# Reading substitutions in a minibinder against HPr

An arginine stands out on the target site, a long, positively charged side chain beside a patch of leucine, isoleucine and smaller residues. The target is the phosphocarrier protein HPr from Clostridia, and the binder is a helical design of 71 residues. All structures and binding effects here are computed, and none is measured at the bench.

Target sequence: MVTEKITVLNPSGLHARPASNFVQTTGQFKSTVHFSKGGNIYNGKSILSVLSACVKYKDEIELQINGSDENKALDFISAAIKNGLGEEIKG

Starting binder: SHVLMRELKRAFRNLARHLKAGRVKEGARLFKRKKREFSKRDAKAGMLMESILDLLADGDAETLIRKAENK

Folding the sequences together gives this model.
Amino acid sequence: MVTEKITVLNPSGLHARPASNFVQTTGQFKSTVHFSKGGNIYNGKSILSVLSACVKYKDEIELQINGSDENKALDFISAAIKNGLGEEIKG
Amino acid sequence: SHVLMRELKRAFRNLARHLKAGRVKEGARLFKRKKREFSKRDAKAGMLMESILDLLADGDAETLIRKAENK
Repeated sequence: MVTEKITVLNPSGLHARPASNFVQTTGQFKSTVHFSKGGNIYNGKSILSVLSACVKYKDEIELQINGSDENKALDFISAAIKNGLGEEIKG
Repeated sequence: SHVLMRELKRAFRNLARHLKAGRVKEGARLFKRKKREFSKRDAKAGMLMESILDLLADGDAETLIRKAENK
């Protein structure tokens, strides 16, 4: 298992489009992908779970990735989040 | 929370079923009606369902179908 804490900088958080892009990205990997926010754990491969987390601008999440490709998954997914998941981010 | 999430998953699967059958307008209409019902019970559930309708309006039906089938 590998983990990384990431602050989400999408101005409207992980709303519809970035949430969909996130799930499409996580779906490319064999590893399980979860994230924690506020003491709860969410399934990063489930669009309903991701949307239900209500991740907002400047929320911190912790990626939790486990599987045969976990290192590649962490590198790629964390970069995708930091690059805004198809949206312009605000610092 | 478990009961609401189970109901949301069912509503999402029903939407996906309509989309797979090519009944996009009908599926969206029924899902929007469910959103209004859920919004009266839980504003967060209403916002979540609105996000799904936004994805559908943006042409992401294929993604929604795939994700409904992924448990």

Each mutant is made from the incumbent, the best design so far, and compared with it. Residues belong to the binder unless marked as the target's.

## S51N

S51, in helix 3, lies against target A16 and L51. What does asparagine do there?

The ranking hardly moves, so serine stays. N51 keeps both neighbors and hydrogen-bonds to the backbone of target A16, a reminder that an extra bond need not bring a net gain.

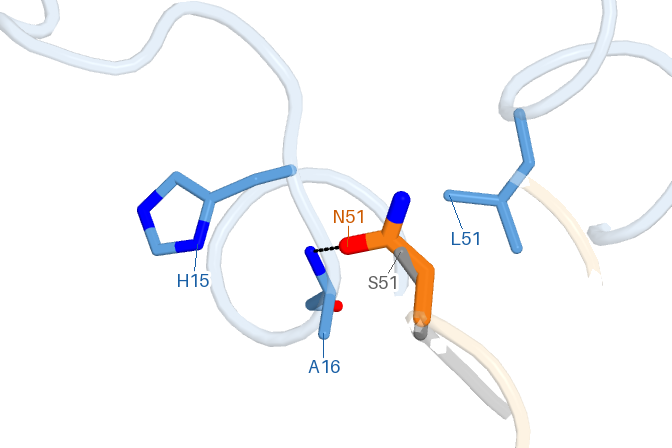
S51N beside target H15, A16 and L51, with the old side chain gray, the new one orange and target residues blue. The close-ups each come from a single predicted structure, whose polar contacts are dashed; the text goes by what most predictions agree on, which may be fewer bonds.

## D60E and K71P

D60, in helix 4, grazes target S20, while the terminal K71 has no lasting contact. How do glutamate and proline fare?

Predicted affinity rises, and both substitutions enter the incumbent. E60 has no steady partner in this model, and P71 only brushes target S46. These contacts do not explain the gain, and neither substitution can take sole credit.

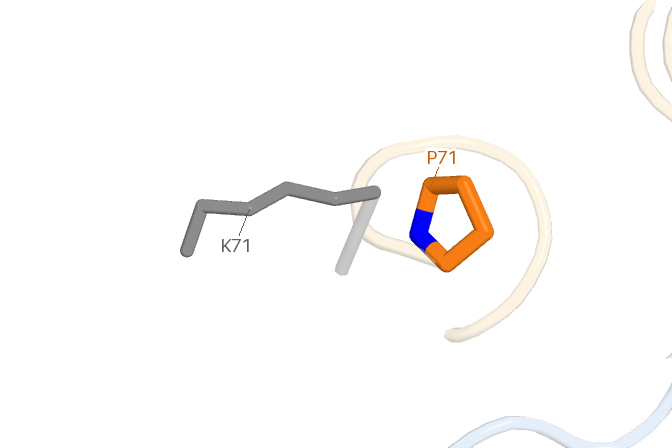
K71P, with no target residue near enough to draw.

## L48A

The binder's L48, in helix 3, rests on target L48, L51 and S52. What follows from trimming it to alanine?

The mutant ranks far worse and cannot be placed reliably on the target. This incumbent probably depends on the nonpolar surface that leucine buries, and it keeps L48.

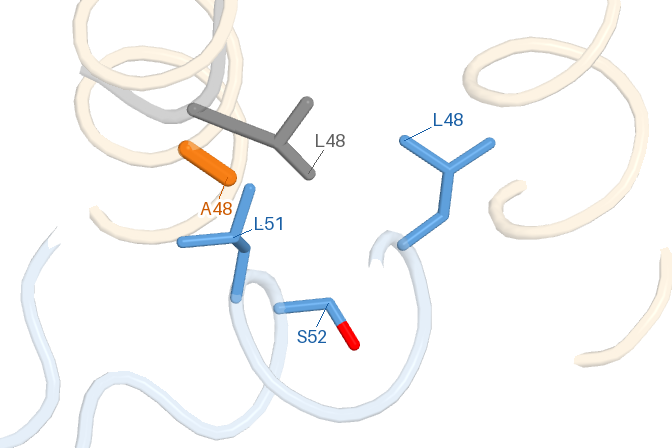
Binder L48A with target L48, L51 and S52.

## L55W

L55, also in helix 3, meets target A16 and S20. How does tryptophan compare?

It is computed to be strongly unfavorable, and no dependable binding mode emerges. The small target side chains likely let the helices approach closely, leaving a space suited to leucine but too tight for an indole ring.

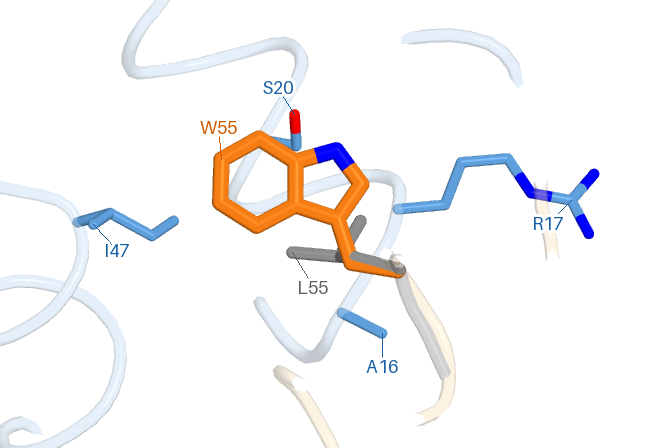
L55W laid onto the earlier design's pose, with target A16, R17, S20 and I47.

## L55F

What if phenylalanine takes the place of L55 against target A16 and S20?

This mutant is a much poorer predicted binder, and its placement is uncertain. Even the smaller ring is flat and rigid, and may be unable to match leucine's branched shape. L55 remains.

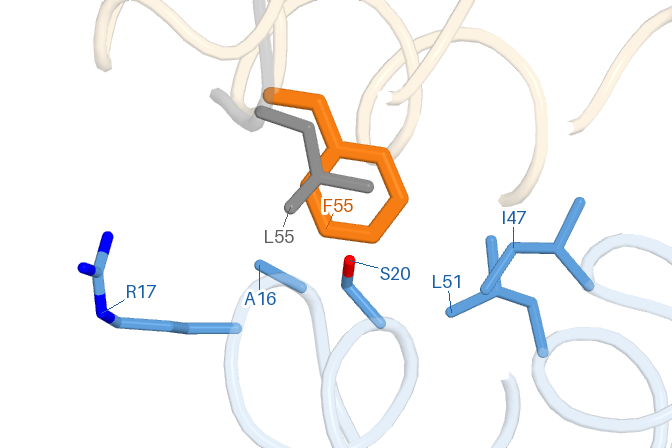
L55F with target A16, R17, S20, I47 and L51.

## D54E

D54, in helix 3, just reaches target A16. Glutamate offers the same charge on a longer chain; does the length matter?

The mutant is superior by the score and becomes the incumbent. E54 lightly touches target H15 as well as A16. The extra reach may bring the carboxylate usefully near the histidine, though such faint contacts are thin evidence.

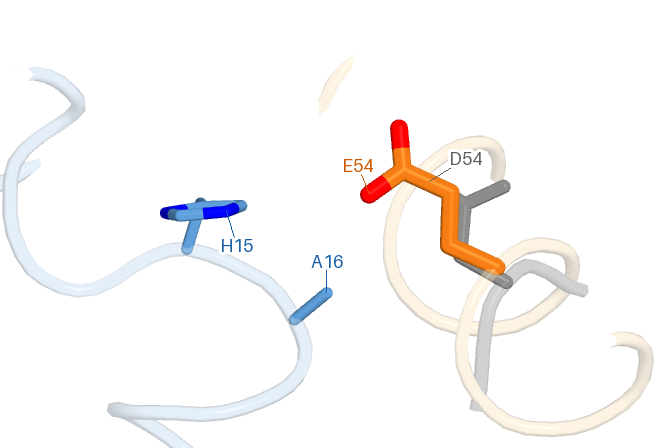
D54E with target H15 and A16.

## S51I and E60Y

S51 sits against target A16 and L51, and in the current incumbent E60 lies along target R17 and forms a salt bridge with it. What do isoleucine and tyrosine do together?

Predicted affinity falls sharply, and the complex has no trustworthy arrangement. Tyrosine removes a charge that complements the arginine, and branched isoleucine may crowd the serine's space. Either could be responsible, and neither is kept.

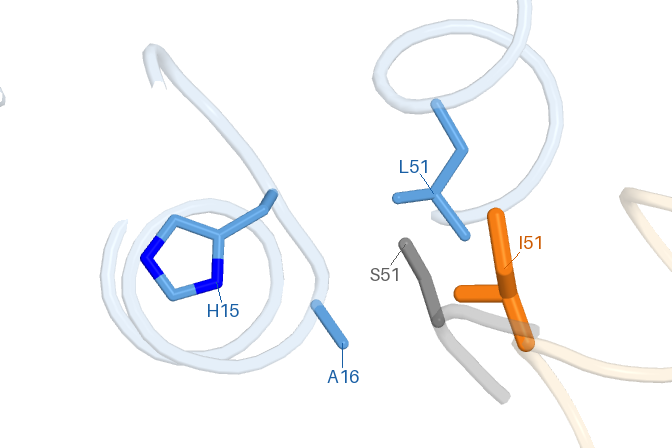
S51I with target H15, A16 and L51.

## F12L and E60Y

F12, in helix 1, covers target I47 and L48, while E60 pairs with target R17. What happens with leucine at 12 and tyrosine at 60?

The pair ranks far worse, with no reliable docking, and is dropped. E60Y is shared with the previous mutant, which casts suspicion on the lost salt bridge. It is never tested alone, however, and leucine may also cover the nonpolar patch less well.

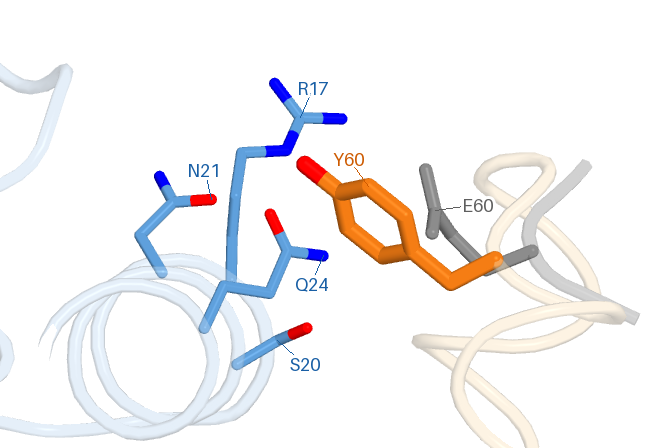
E60Y with target R17, S20, N21 and Q24.

## S51M

Methionine is long, flexible and nonpolar. How does it serve in place of S51, next to target A16 and L51?

The mutant is inferior by the score, so S51 stays. M51 holds target L51 but loses A16. Elsewhere, L8 replaces K9 against target L48, and K44 leaves target C54 to lie against target S52 and hydrogen-bond to its backbone. The shifts suggest that bulk at 51 nudges the binder out of position.

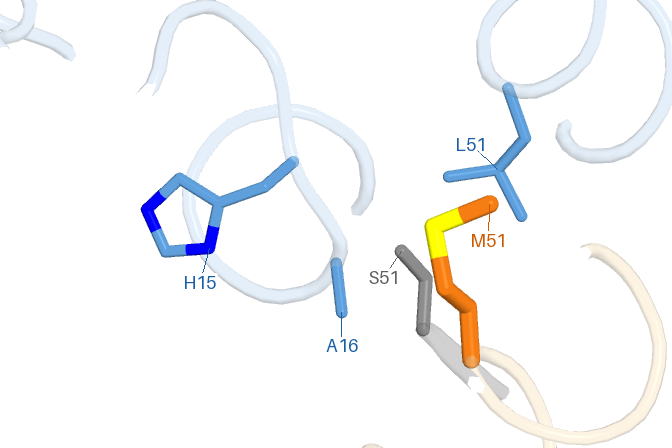
S51M with target H15, A16 and L51.

## K44M

K44, in helix 3, leans on target C54. What is the effect of methionine, similar in size but uncharged?

Predicted affinity falls, and lysine is retained. M44 still meets target C54, so the contacts leave the loss unexplained. Lysine's charged tip may simply suit the surroundings better.

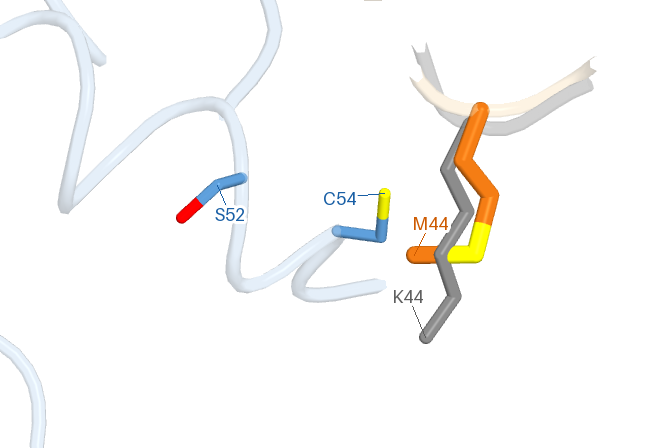
K44M with target S52 and C54.

## M5Q

M5, in helix 1, skims target L48 and S52. Does polar glutamine make a difference?

The substitution is computed to be unfavorable and is left out. Q5 makes no persistent target contact, although D58 now settles against target R17. Even a light nonpolar touch near target L48 may be worth something.

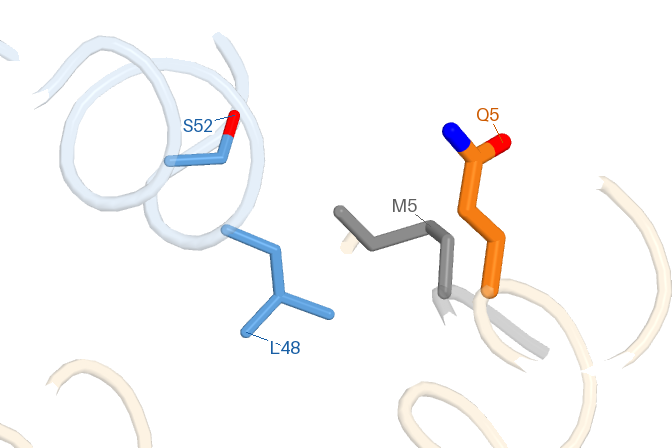
M5Q with target L48 and S52.

## F12W and D58E

F12 lies over target I47 and L48, and D58, in helix 3, forms a salt bridge with target R17. What comes of enlarging both while conserving their chemistry?

The result is a far poorer predicted binder, and the incumbent stands. W12 keeps the same partners, and E58 keeps the bridge while also resting against the arginine. New hydrogen bonds join K44 to the backbone of target S52, and the P71 backbone to that of target I47 and L48. However, K44 loses target C54 and K67 loses target V23. The larger residues may reseat the binder less favorably, but their effects cannot be separated.

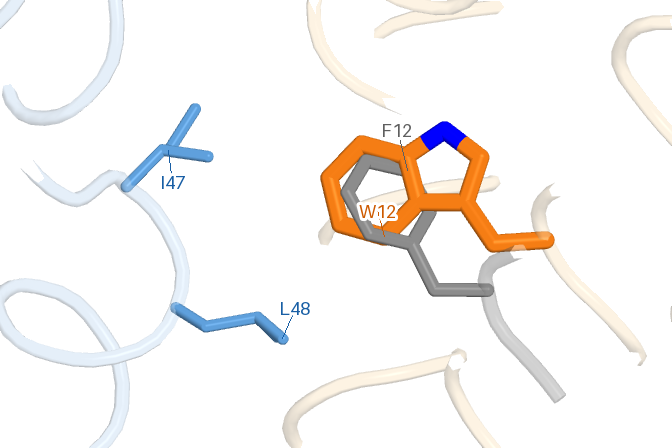
F12W with target I47 and L48.

## K67F

K67, in helix 4, lies across target V23 and I47. How does phenylalanine fare there?

Predicted affinity rises greatly, and F67 joins the incumbent. The ring keeps both partners and adds target S20 and Q24. T63 also comes against target Q24, while P71 gives up a contact with target L48. A broad ring probably fills this largely nonpolar surface better than a slender, charged lysine.

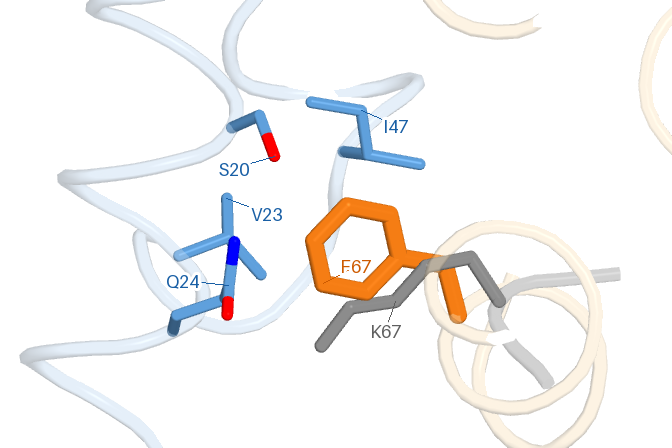
K67F with target S20, V23, Q24 and I47.

## L55A

L55 now contacts target A16, R17 and S20. What does a smaller side chain, alanine, do here?

The mutant ranks far worse, and leucine stays. A55 scarcely reaches target A16, and new contacts from M5 to target L48 and from D58 to target R17 do not compensate. Taken with the aromatic mutants, this suggests a space that alanine underfills and rings fit badly.

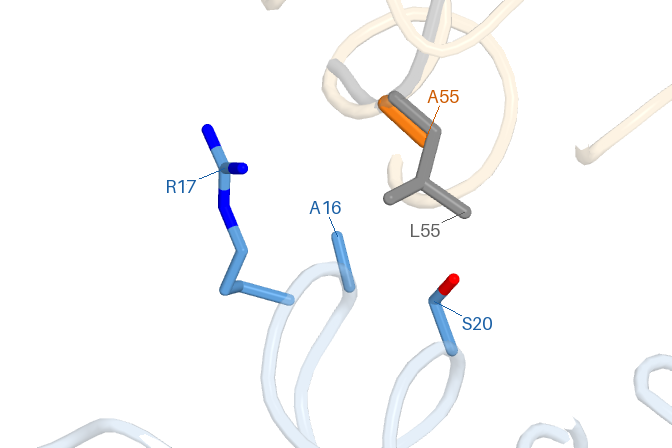
L55A with target A16, R17 and S20.

## F67V

F67 spans target S20, V23, Q24 and I47. How does valine, also nonpolar but more compact, compare?

It is far inferior by the score, so F67 remains. V67 keeps target V23 and I47 but loses S20 and Q24. Nonpolar character alone seems insufficient without the ring's reach.

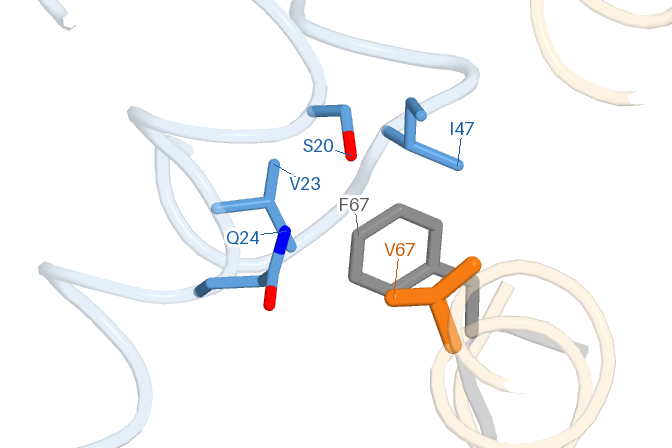
F67V with target S20, V23, Q24 and I47.

## L48A with E54 and F67 present

The binder's L48 still rests on target L48, L51 and S52. What does alanine do in this incumbent?

Predicted affinity is essentially unchanged, and the incumbent keeps leucine. A48 holds only target L51, while L8 reaches target L48 and S51 hydrogen-bonds to the backbone of target A16. The same substitution is very costly before D54E and K67F, so the stronger predicted interface may now absorb the loss. A substitution's effect can depend on its background.

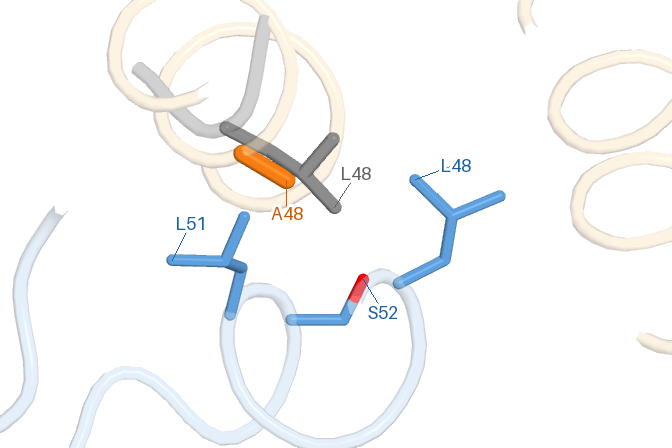
Binder L48A beside target L48, L51 and S52.

## What this target wants

The best design is the K67F mutant, which also carries D54E, D60E and K71P. It ranks far better than the start, and its interface is modelled with confidence.

Final binder: SHVLMRELKRAFRNLARHLKAGRVKEGARLFKRKKREFSKRDAKAGMLMESILELLADGEAETLIRFAENP

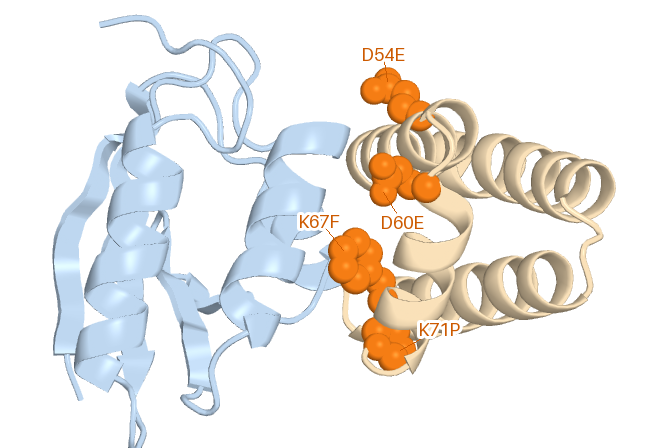
The final complex, with the target pale blue, the binder pale orange and side chains that differ from the start as orange spheres.

The predictions favor a nonpolar core of well-matched shapes: phenylalanine at 67 across target S20, V23, Q24 and I47, and leucine at 55 against target A16, R17 and S20. F12, L48 and I52 together cover target I47, L48 and L51, although position 48 tolerates alanine in the final background.

Around this core, the favored design offers D58 and E60 to target R17, glutamate at 54 beside target A16, lysine at 44 and methionine at 5. Position 51 does best with a small polar residue, serine or asparagine.

The predictions argue against aromatic rings or alanine at 55, a short side chain at 67 and nonpolar bulk at 51. Replacing F12, lengthening D58 and removing the charge at 60 also look risky, though that evidence comes only from paired substitutions.